# An antibody Fv against a bacterial glutaredoxin domain-containing protein

## The starting design

The starting design was an antibody Fv that sat across helix and loop residues of a bacterial glutaredoxin domain-containing protein. All structures and binding effects described here were computed, not measured in a laboratory.

Target sequence: MEKPNIIAYMKPSCGWSNGVRAVMQKYDLPFEDRDIINDPSQRQEMIQKTGQMLQPCVEVNGNMLADVSGEEVEAYLLANSLVGNTDREAGAPTNQPCENEMSESEISFR

Starting Fv sequence: VH: QVQLVQSGAEVKKPGASVKVSCKASGYTFTKYFMHWVRQAPGQGLEWMGYIHAKNDNTKYNEKFKGKATMTSDTSASTAYMELSSLRSDDTAVYYCARDDDTTIALRYWGQGTTVTVSS VL: DIVMTQSPSTLSASVGDRVTITCKASNSVYIYFAWYQQKPGKAPKLLISDATKLQSGVPSRFSGSGSGTEFTLTISSLQPDDFATYFCQQYLDIPFTFGQGTKLEIK

Numbering is sequential along each chain. Binder residues are marked VH or VL, and unmarked residues belong to the target.

VH Phe33 lay against Ile47, Gly51, Gln52 and Met53, with VH His52 also meeting Gly51. VH Ile104 reached both Ile47 and Met53, and VH Tyr50 and VL Phe96 joined it around the methionine. Elsewhere, VL Tyr30 rested on Ile37 and VL Ile31 on Pro40. VL Tyr32 hydrogen-bonded to the backbone of Ile36 and Ile37 while leaning on Ile37 and Arg43, and that arginine bonded to the backbones of VL Tyr91 and VL Leu92.

## The edge of the loop from Gly51 to Leu54

The candidate bearing VL Ile94Leu was predicted to bind better than the starting design. In CDR-L3, isoleucine had made no steady target contact, whereas leucine just reached Leu54. Moving the side-chain branch outward may have suited this hydrophobic neighbour, although the contact was marginal. The replacement was carried forward.

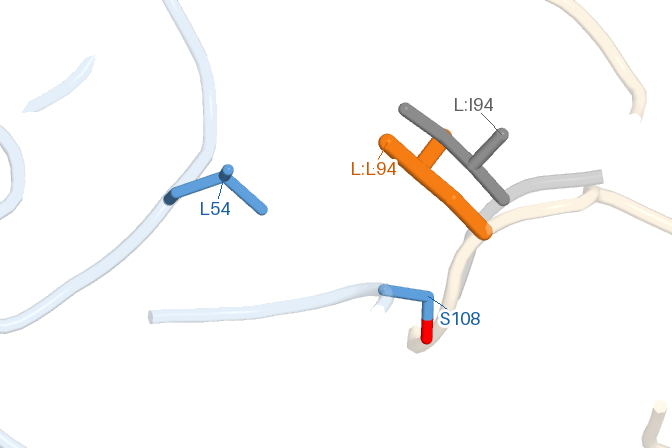
VL Ile94Leu near Leu54 and Ser108, with the old side chain gray, the new one orange and target residues blue. Each close-up shows one of several predicted models, with close polar atoms joined by dashes; the text goes by what most predictions agree on, which may be fewer bonds.

VH Asn57Leu with VH Asp100Ser appeared to leave predicted affinity below that of the best design so far. The leucine settled against Gln52, where asparagine had only grazed Gly51 and Gln52, and the serine stayed as peripheral to Gln44 as the aspartate. These contacts did not explain the decline.

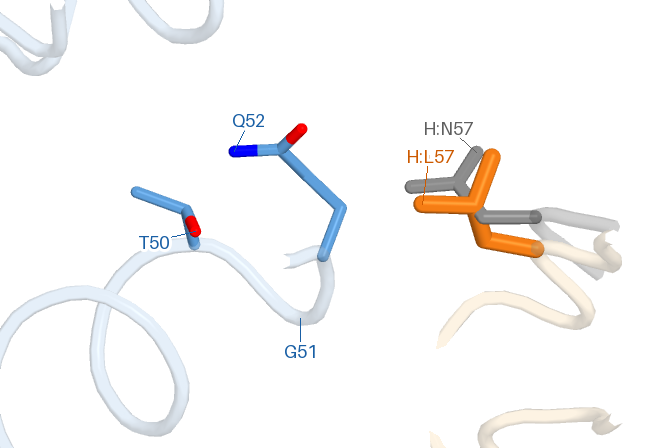
VH Asn57Leu beside Thr50, Gly51 and Gln52.

## Around Ile37, Arg43 and Lys11

With VH Asp101Tyr and VL Leu92Tyr, the modelled binder held the target less firmly. The aspartate had brushed Gln44, and the leucine backbone had bonded to Arg43. The new complex could not be placed reliably, leaving the role of either tyrosine unknown.

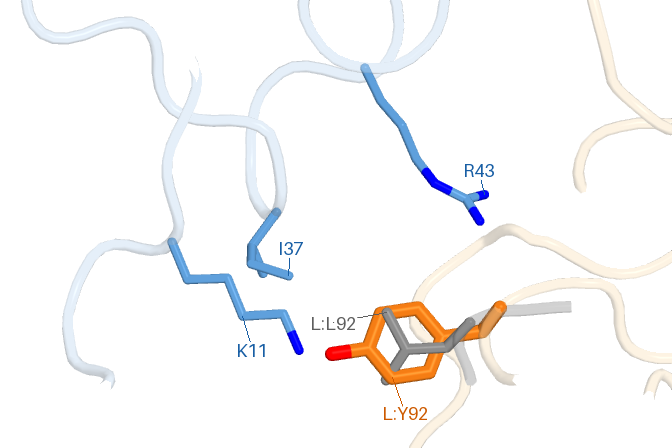
VL Leu92Tyr with Lys11, Ile37 and Arg43.

The candidate carrying VL Tyr32Asn was predicted to bind far worse than the best design so far. This CDR-L1 tyrosine had combined hydrogen bonds to the Ile36 and Ile37 backbone with packing against Ile37, Pro40 and Arg43. No dependable pose emerged for asparagine, which was probably too short to do both jobs.

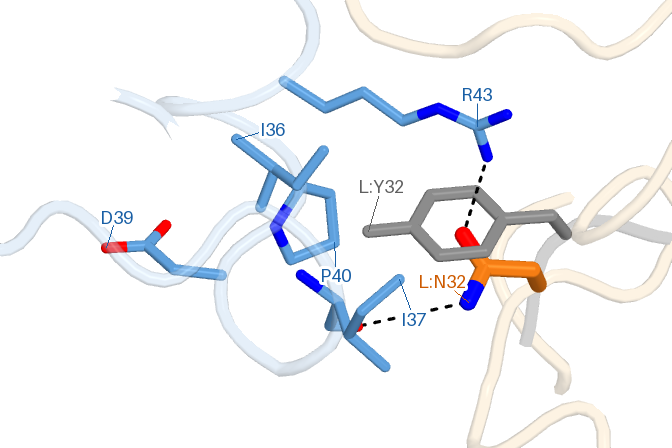
VL Tyr32Asn among Ile36, Ile37, Pro40 and Arg43.

Together, VH Ile104Asp and VL Leu92Tyr lowered the computed affinity. The aspartate kept the isoleucine's contact with Met53 and added a salt bridge to Arg43 and a hydrogen bond to Gln44. The tyrosine retained the backbone bond to Arg43, bonded to Lys11 and lay against Lys11 and Ile37. However, VL Ile31 and VL Tyr32 both lost their packing against Pro40. That loss, or the cost of stripping water from a carboxylate, may have outweighed the new bonds.

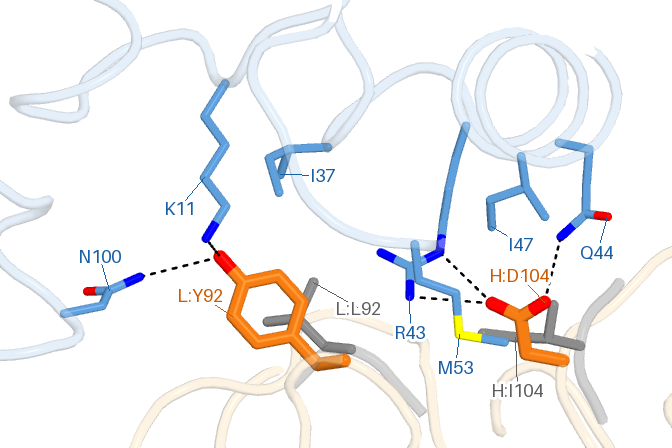
VH Ile104Asp and VL Leu92Tyr with Lys11, Ile37, Arg43, Gln44 and Met53.

With VL Leu92Asp alone, the binder was expected to hold the target less firmly. Aspartate gained a salt bridge to Lys11 and a hydrogen bond to Asn100 but gave up the backbone bond to Arg43. VL Tyr32 also lost its bond to Ile37, and VL Asp93 came close to the like-charged Glu101. An extra acid may have unsettled the surrounding contacts.

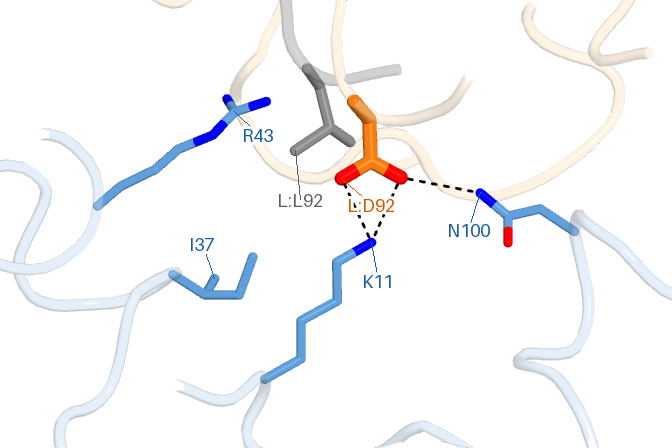
VL Leu92Asp with Lys11, Ile37, Arg43 and Asn100.

The candidate combining VH Thr103Ser and VL Leu92Asp also bound worse in the model. Serine, like threonine, only skimmed Gln44. This time the aspartate paired with Lys11 and kept its backbone bond to Arg43, so losing that bond could not explain both declines. The two candidates shared other possible costs: VL Asp93 approached Glu101, VL Ile31 left Pro40, and VH Lys59 left Leu54.

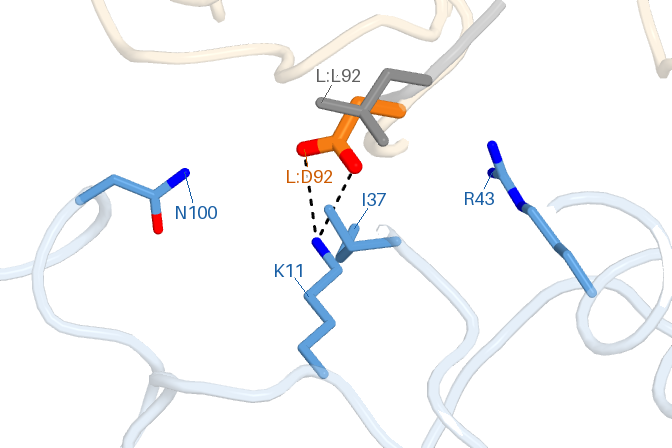
VL Leu92Asp in the paired candidate, beside Lys11, Ile37, Arg43 and Asn100.

## The VL loops across the site

VL Phe96Leu seemed to leave predicted affinity about where it was. The smaller side chain scarcely reached Met53, on which the ring had rested, but VL Leu94 now packed against the methionine and may have compensated. The replacement was not retained.

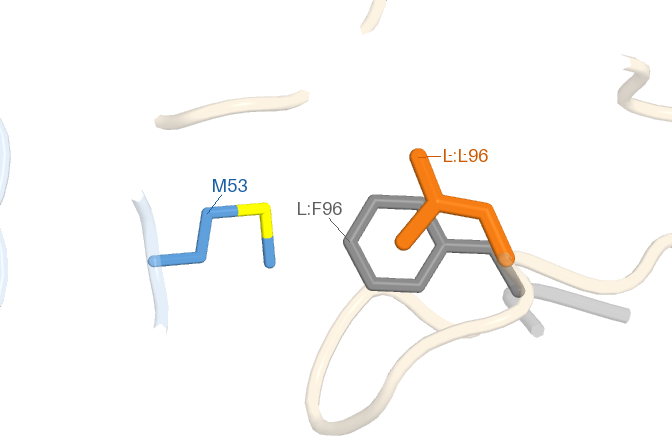
VL Phe96Leu next to Met53.

With VL Tyr30Arg, the computed hold on the target weakened. Both side chains lay against Ile37, so no lost contact explained the result. An aromatic ring may simply have covered the isoleucine better than a flexible, charged chain.

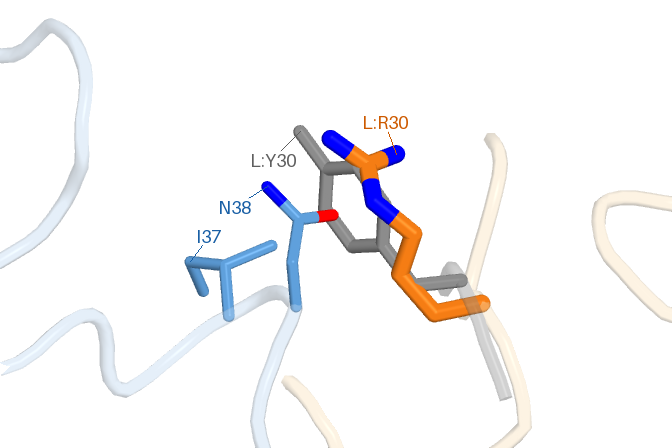
VL Tyr30Arg next to Ile37 and Asn38.

The binder bearing VL Asp50Ser and VL Asp93Leu was predicted to bind far worse than the best design so far. VL Asp50 had merely grazed Pro40, whereas VL Asp93 had formed a salt bridge with Lys11 and rested on Phe109. Removing that charge pair was a plausible cause, but the pose was uncertain and neither replacement was tested alone.

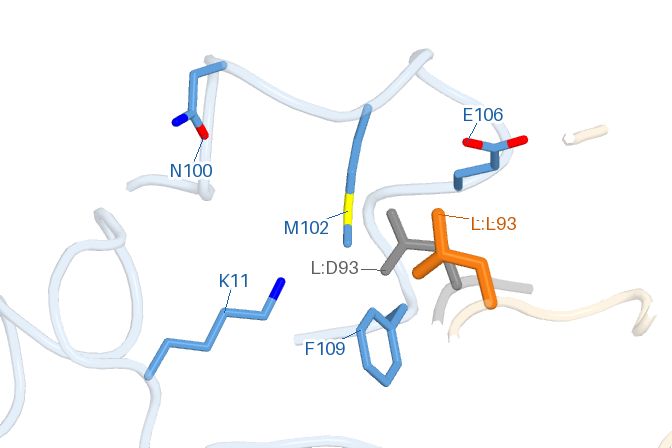
VL Asp93Leu with Lys11, Asn100 and Phe109.

## The VH loops and the stretch from Arg43 to Leu54

VH Lys59Asp with VH Ile104Thr raised the predicted affinity. Threonine preserved the packing against Met53 and added a hydrogen bond to Arg43, while the aspartate only brushed Leu54, against which lysine had packed. VH Tyr50 and VH Asn57 gained bonds to the backbones of Met53 and Gly51, respectively, although VL Leu92 lost its bond to Arg43 and VL Ile31 left Pro40. Threonine's methyl and hydroxyl groups may have suited a site between methionine and arginine without the full charge of the earlier aspartate. Its contribution was not isolated, and both replacements were carried forward.

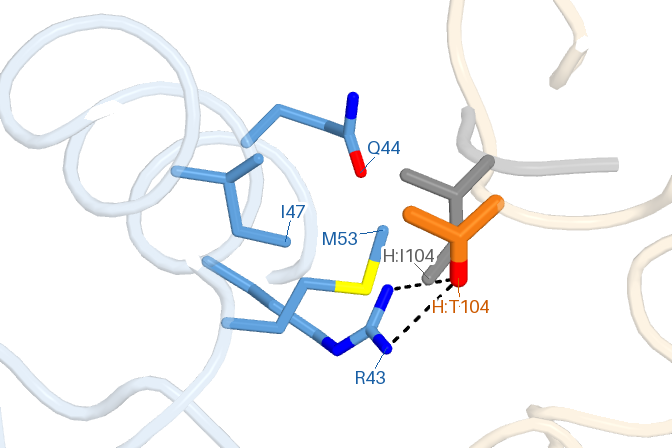
VH Ile104Thr among Arg43, Gln44, Ile47 and Met53.

With VH Asn55Ser and VH Asp101Glu, the modelled binder held the target more firmly, and it became the best design so far. Light contact narrowed from Thr50 and Gly51 to Gly51 at the first position, and from Gln44 and Gln48 to Gln44 at the second. Such faint contacts offered no explanation for the gain.

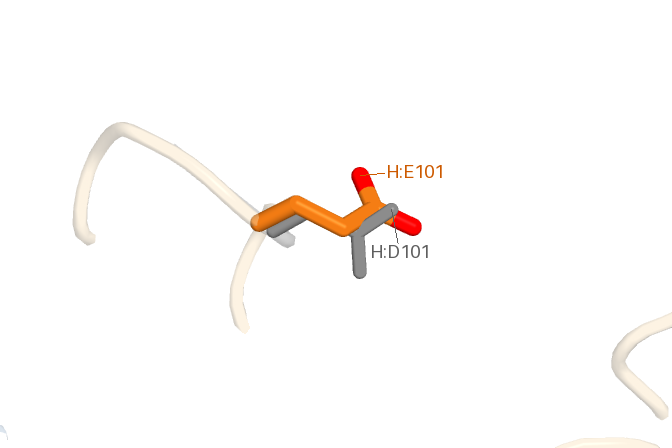
VH Asp101Glu, with no target residue close enough to be drawn.

## The Gly51 and Ile37 patches

The candidate with VH Phe33Ile and VL Tyr32Phe was predicted to bind far worse. Isoleucine kept Ile47 but lost the ring's contacts from Gly51 to Met53. The new VL phenylalanine preserved the tyrosine's packing but, lacking a hydroxyl, made no bonds to the Ile36 and Ile37 backbone. The VH Tyr50 bond to Met53 and the VL Asp93 bridge to Lys11 also disappeared. New CDR-H3 bonds to Gln44 and Gln48 apparently did not compensate.

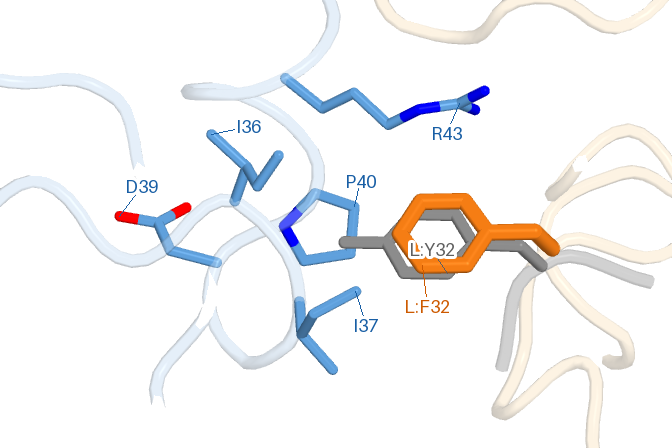
VL Tyr32Phe among Ile36, Ile37, Pro40 and Arg43.

VH Ser55Asn with VH Thr103Ser appeared to lower the computed affinity. The restored asparagine again grazed Thr50 as well as Gly51, and the serine, like threonine, hardly met Gln44. The contacts did not account for the result, which could have reflected either replacement.

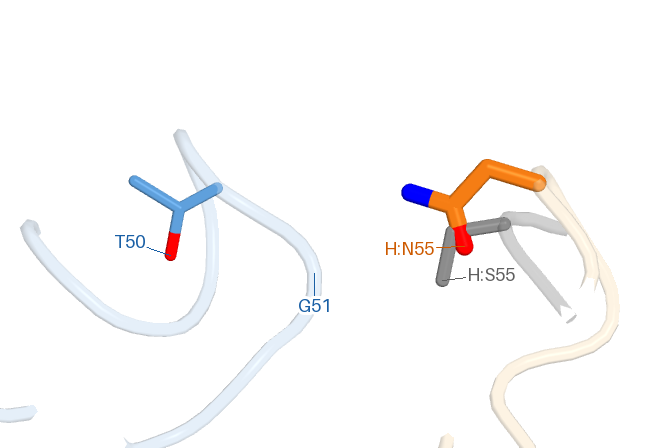
VH Ser55Asn beside Thr50 and Gly51.

With VH Phe33Leu and VH His52Thr, the binder was expected to hold the target far less firmly. Leucine retained Ile47, Gly51 and Met53 but lost Gln52. Threonine met Gly51 as histidine had, while VH Asn57 lost its bond to that residue's backbone. Because glycine leaves the main chain exposed, flat rings may have fitted here better than branched side chains.

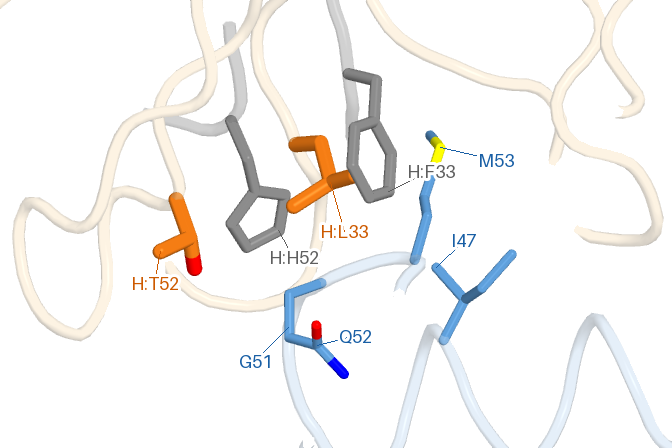
VH Phe33Leu and VH His52Thr with Ile47, Gly51, Gln52 and Met53.

VL Tyr30Arg, now made in the updated design, again gave worse predicted binding than the best design so far. Arginine kept the contact with Ile37 and this time added a hydrogen bond to Asn38. The result supported the inference that the ring's fit mattered more than an extra polar contact.

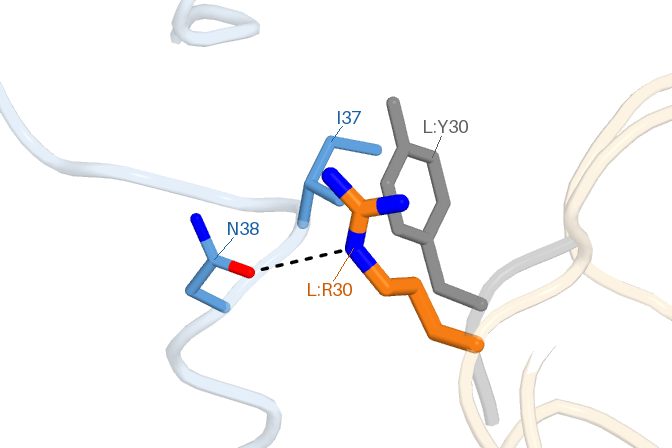
VL Tyr30Arg in the updated design, beside Ile37 and Asn38.

VL Tyr32Val with VL Asp93Glu left the modelled affinity lower. Valine lost the tyrosine's hydrogen bonds and packing, keeping only a glancing contact with Arg43, although VL Leu92 now met Ile37. Glutamate preserved the aspartate's bonds to Lys11 and Asn100 but brought its charge near the target's Glu101. Both the missing ring and repulsion could have contributed.

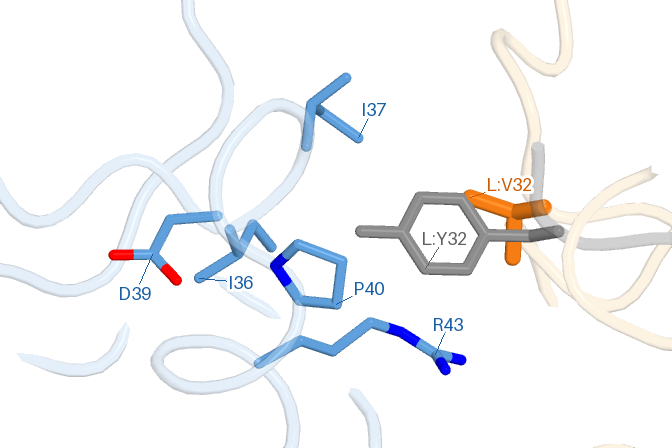
VL Tyr32Val among Ile36, Ile37, Pro40 and Arg43.

With VH Thr104Trp and VL Tyr32Val, the predicted hold was far weaker. The replacements removed the threonine that linked Arg43 and Met53 and the tyrosine that spanned Ile36, Ile37, Pro40 and Arg43. Tryptophan may have been too bulky, but no reliable structure was available to show this.

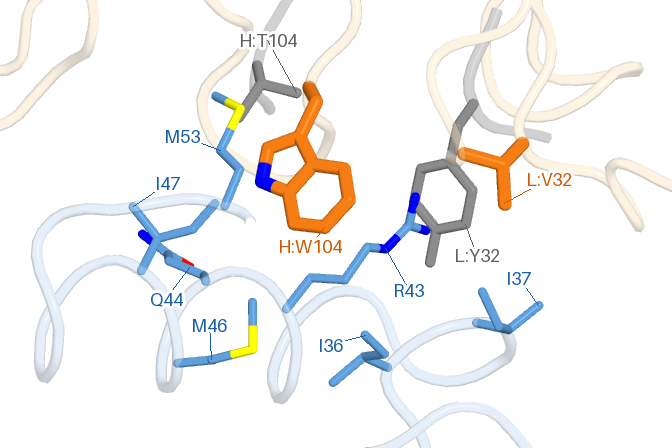
VH Thr104Trp and VL Tyr32Val with Ile36, Ile37, Arg43, Ile47 and Met53.

## The interface as a whole

The best design overall carried VL Ile94Leu together with VH Asn55Ser, VH Lys59Asp, VH Asp101Glu and VH Ile104Thr. It was predicted to bind far better than the starting design, and its interface was modelled with confidence.

Final Fv sequence: VH: QVQLVQSGAEVKKPGASVKVSCKASGYTFTKYFMHWVRQAPGQGLEWMGYIHAKSDNTDYNEKFKGKATMTSDTSASTAYMELSSLRSDDTAVYYCARDDETTTALRYWGQGTTVTVSS VL: DIVMTQSPSTLSASVGDRVTITCKASNSVYIYFAWYQQKPGKAPKLLISDATKLQSGVPSRFSGSGSGTEFTLTISSLQPDDFATYFCQQYLDLPFTFGQGTKLEIK

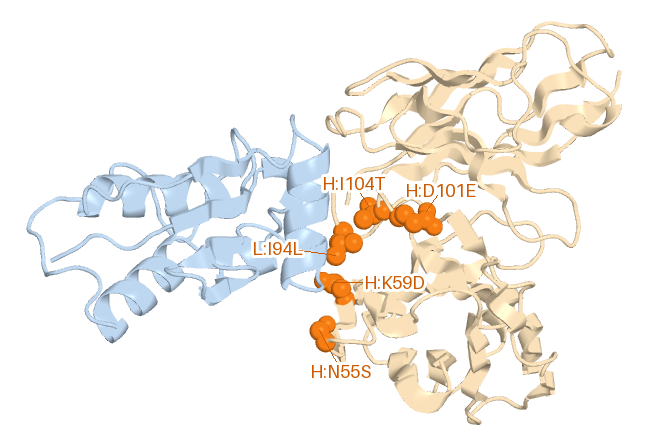
The whole final complex, with the target pale blue, the binder pale orange and side chains that differ from the start as orange spheres.

The predictions favoured aromatic side chains on two patches of this target. Around Ile37, they preferred tyrosine at VL 30 and VL 32, the latter supplying both a ring for packing and a hydroxyl for the target backbone. From Ile47 to Met53, they favoured keeping VH Phe33 and VH His52, though only paired replacements supported this, with VH Tyr50 and VH Asn57 bonding to the backbone nearby.

Between these patches, the favoured design placed a small, neutral threonine at VH 104 against Arg43 and Met53. In CDR-L3, it used VL Asp93 for Lys11 and Asn100 and VL Leu94 for Leu54, while VL 96 tolerated either phenylalanine or leucine. VH Ser55, VH Asp59 and VH Glu101 accompanied predicted gains without a clear structural role.

The predictions disfavoured smaller side chains at VL 32, arginine at VL 30 and aspartate at VL 92. They also disfavoured combinations that put tyrosine at VL 92, replaced VL Asp93, or put aspartate or tryptophan at VH 104. Added salt bridges and hydrogen bonds often failed to improve predicted binding when existing packing was disturbed.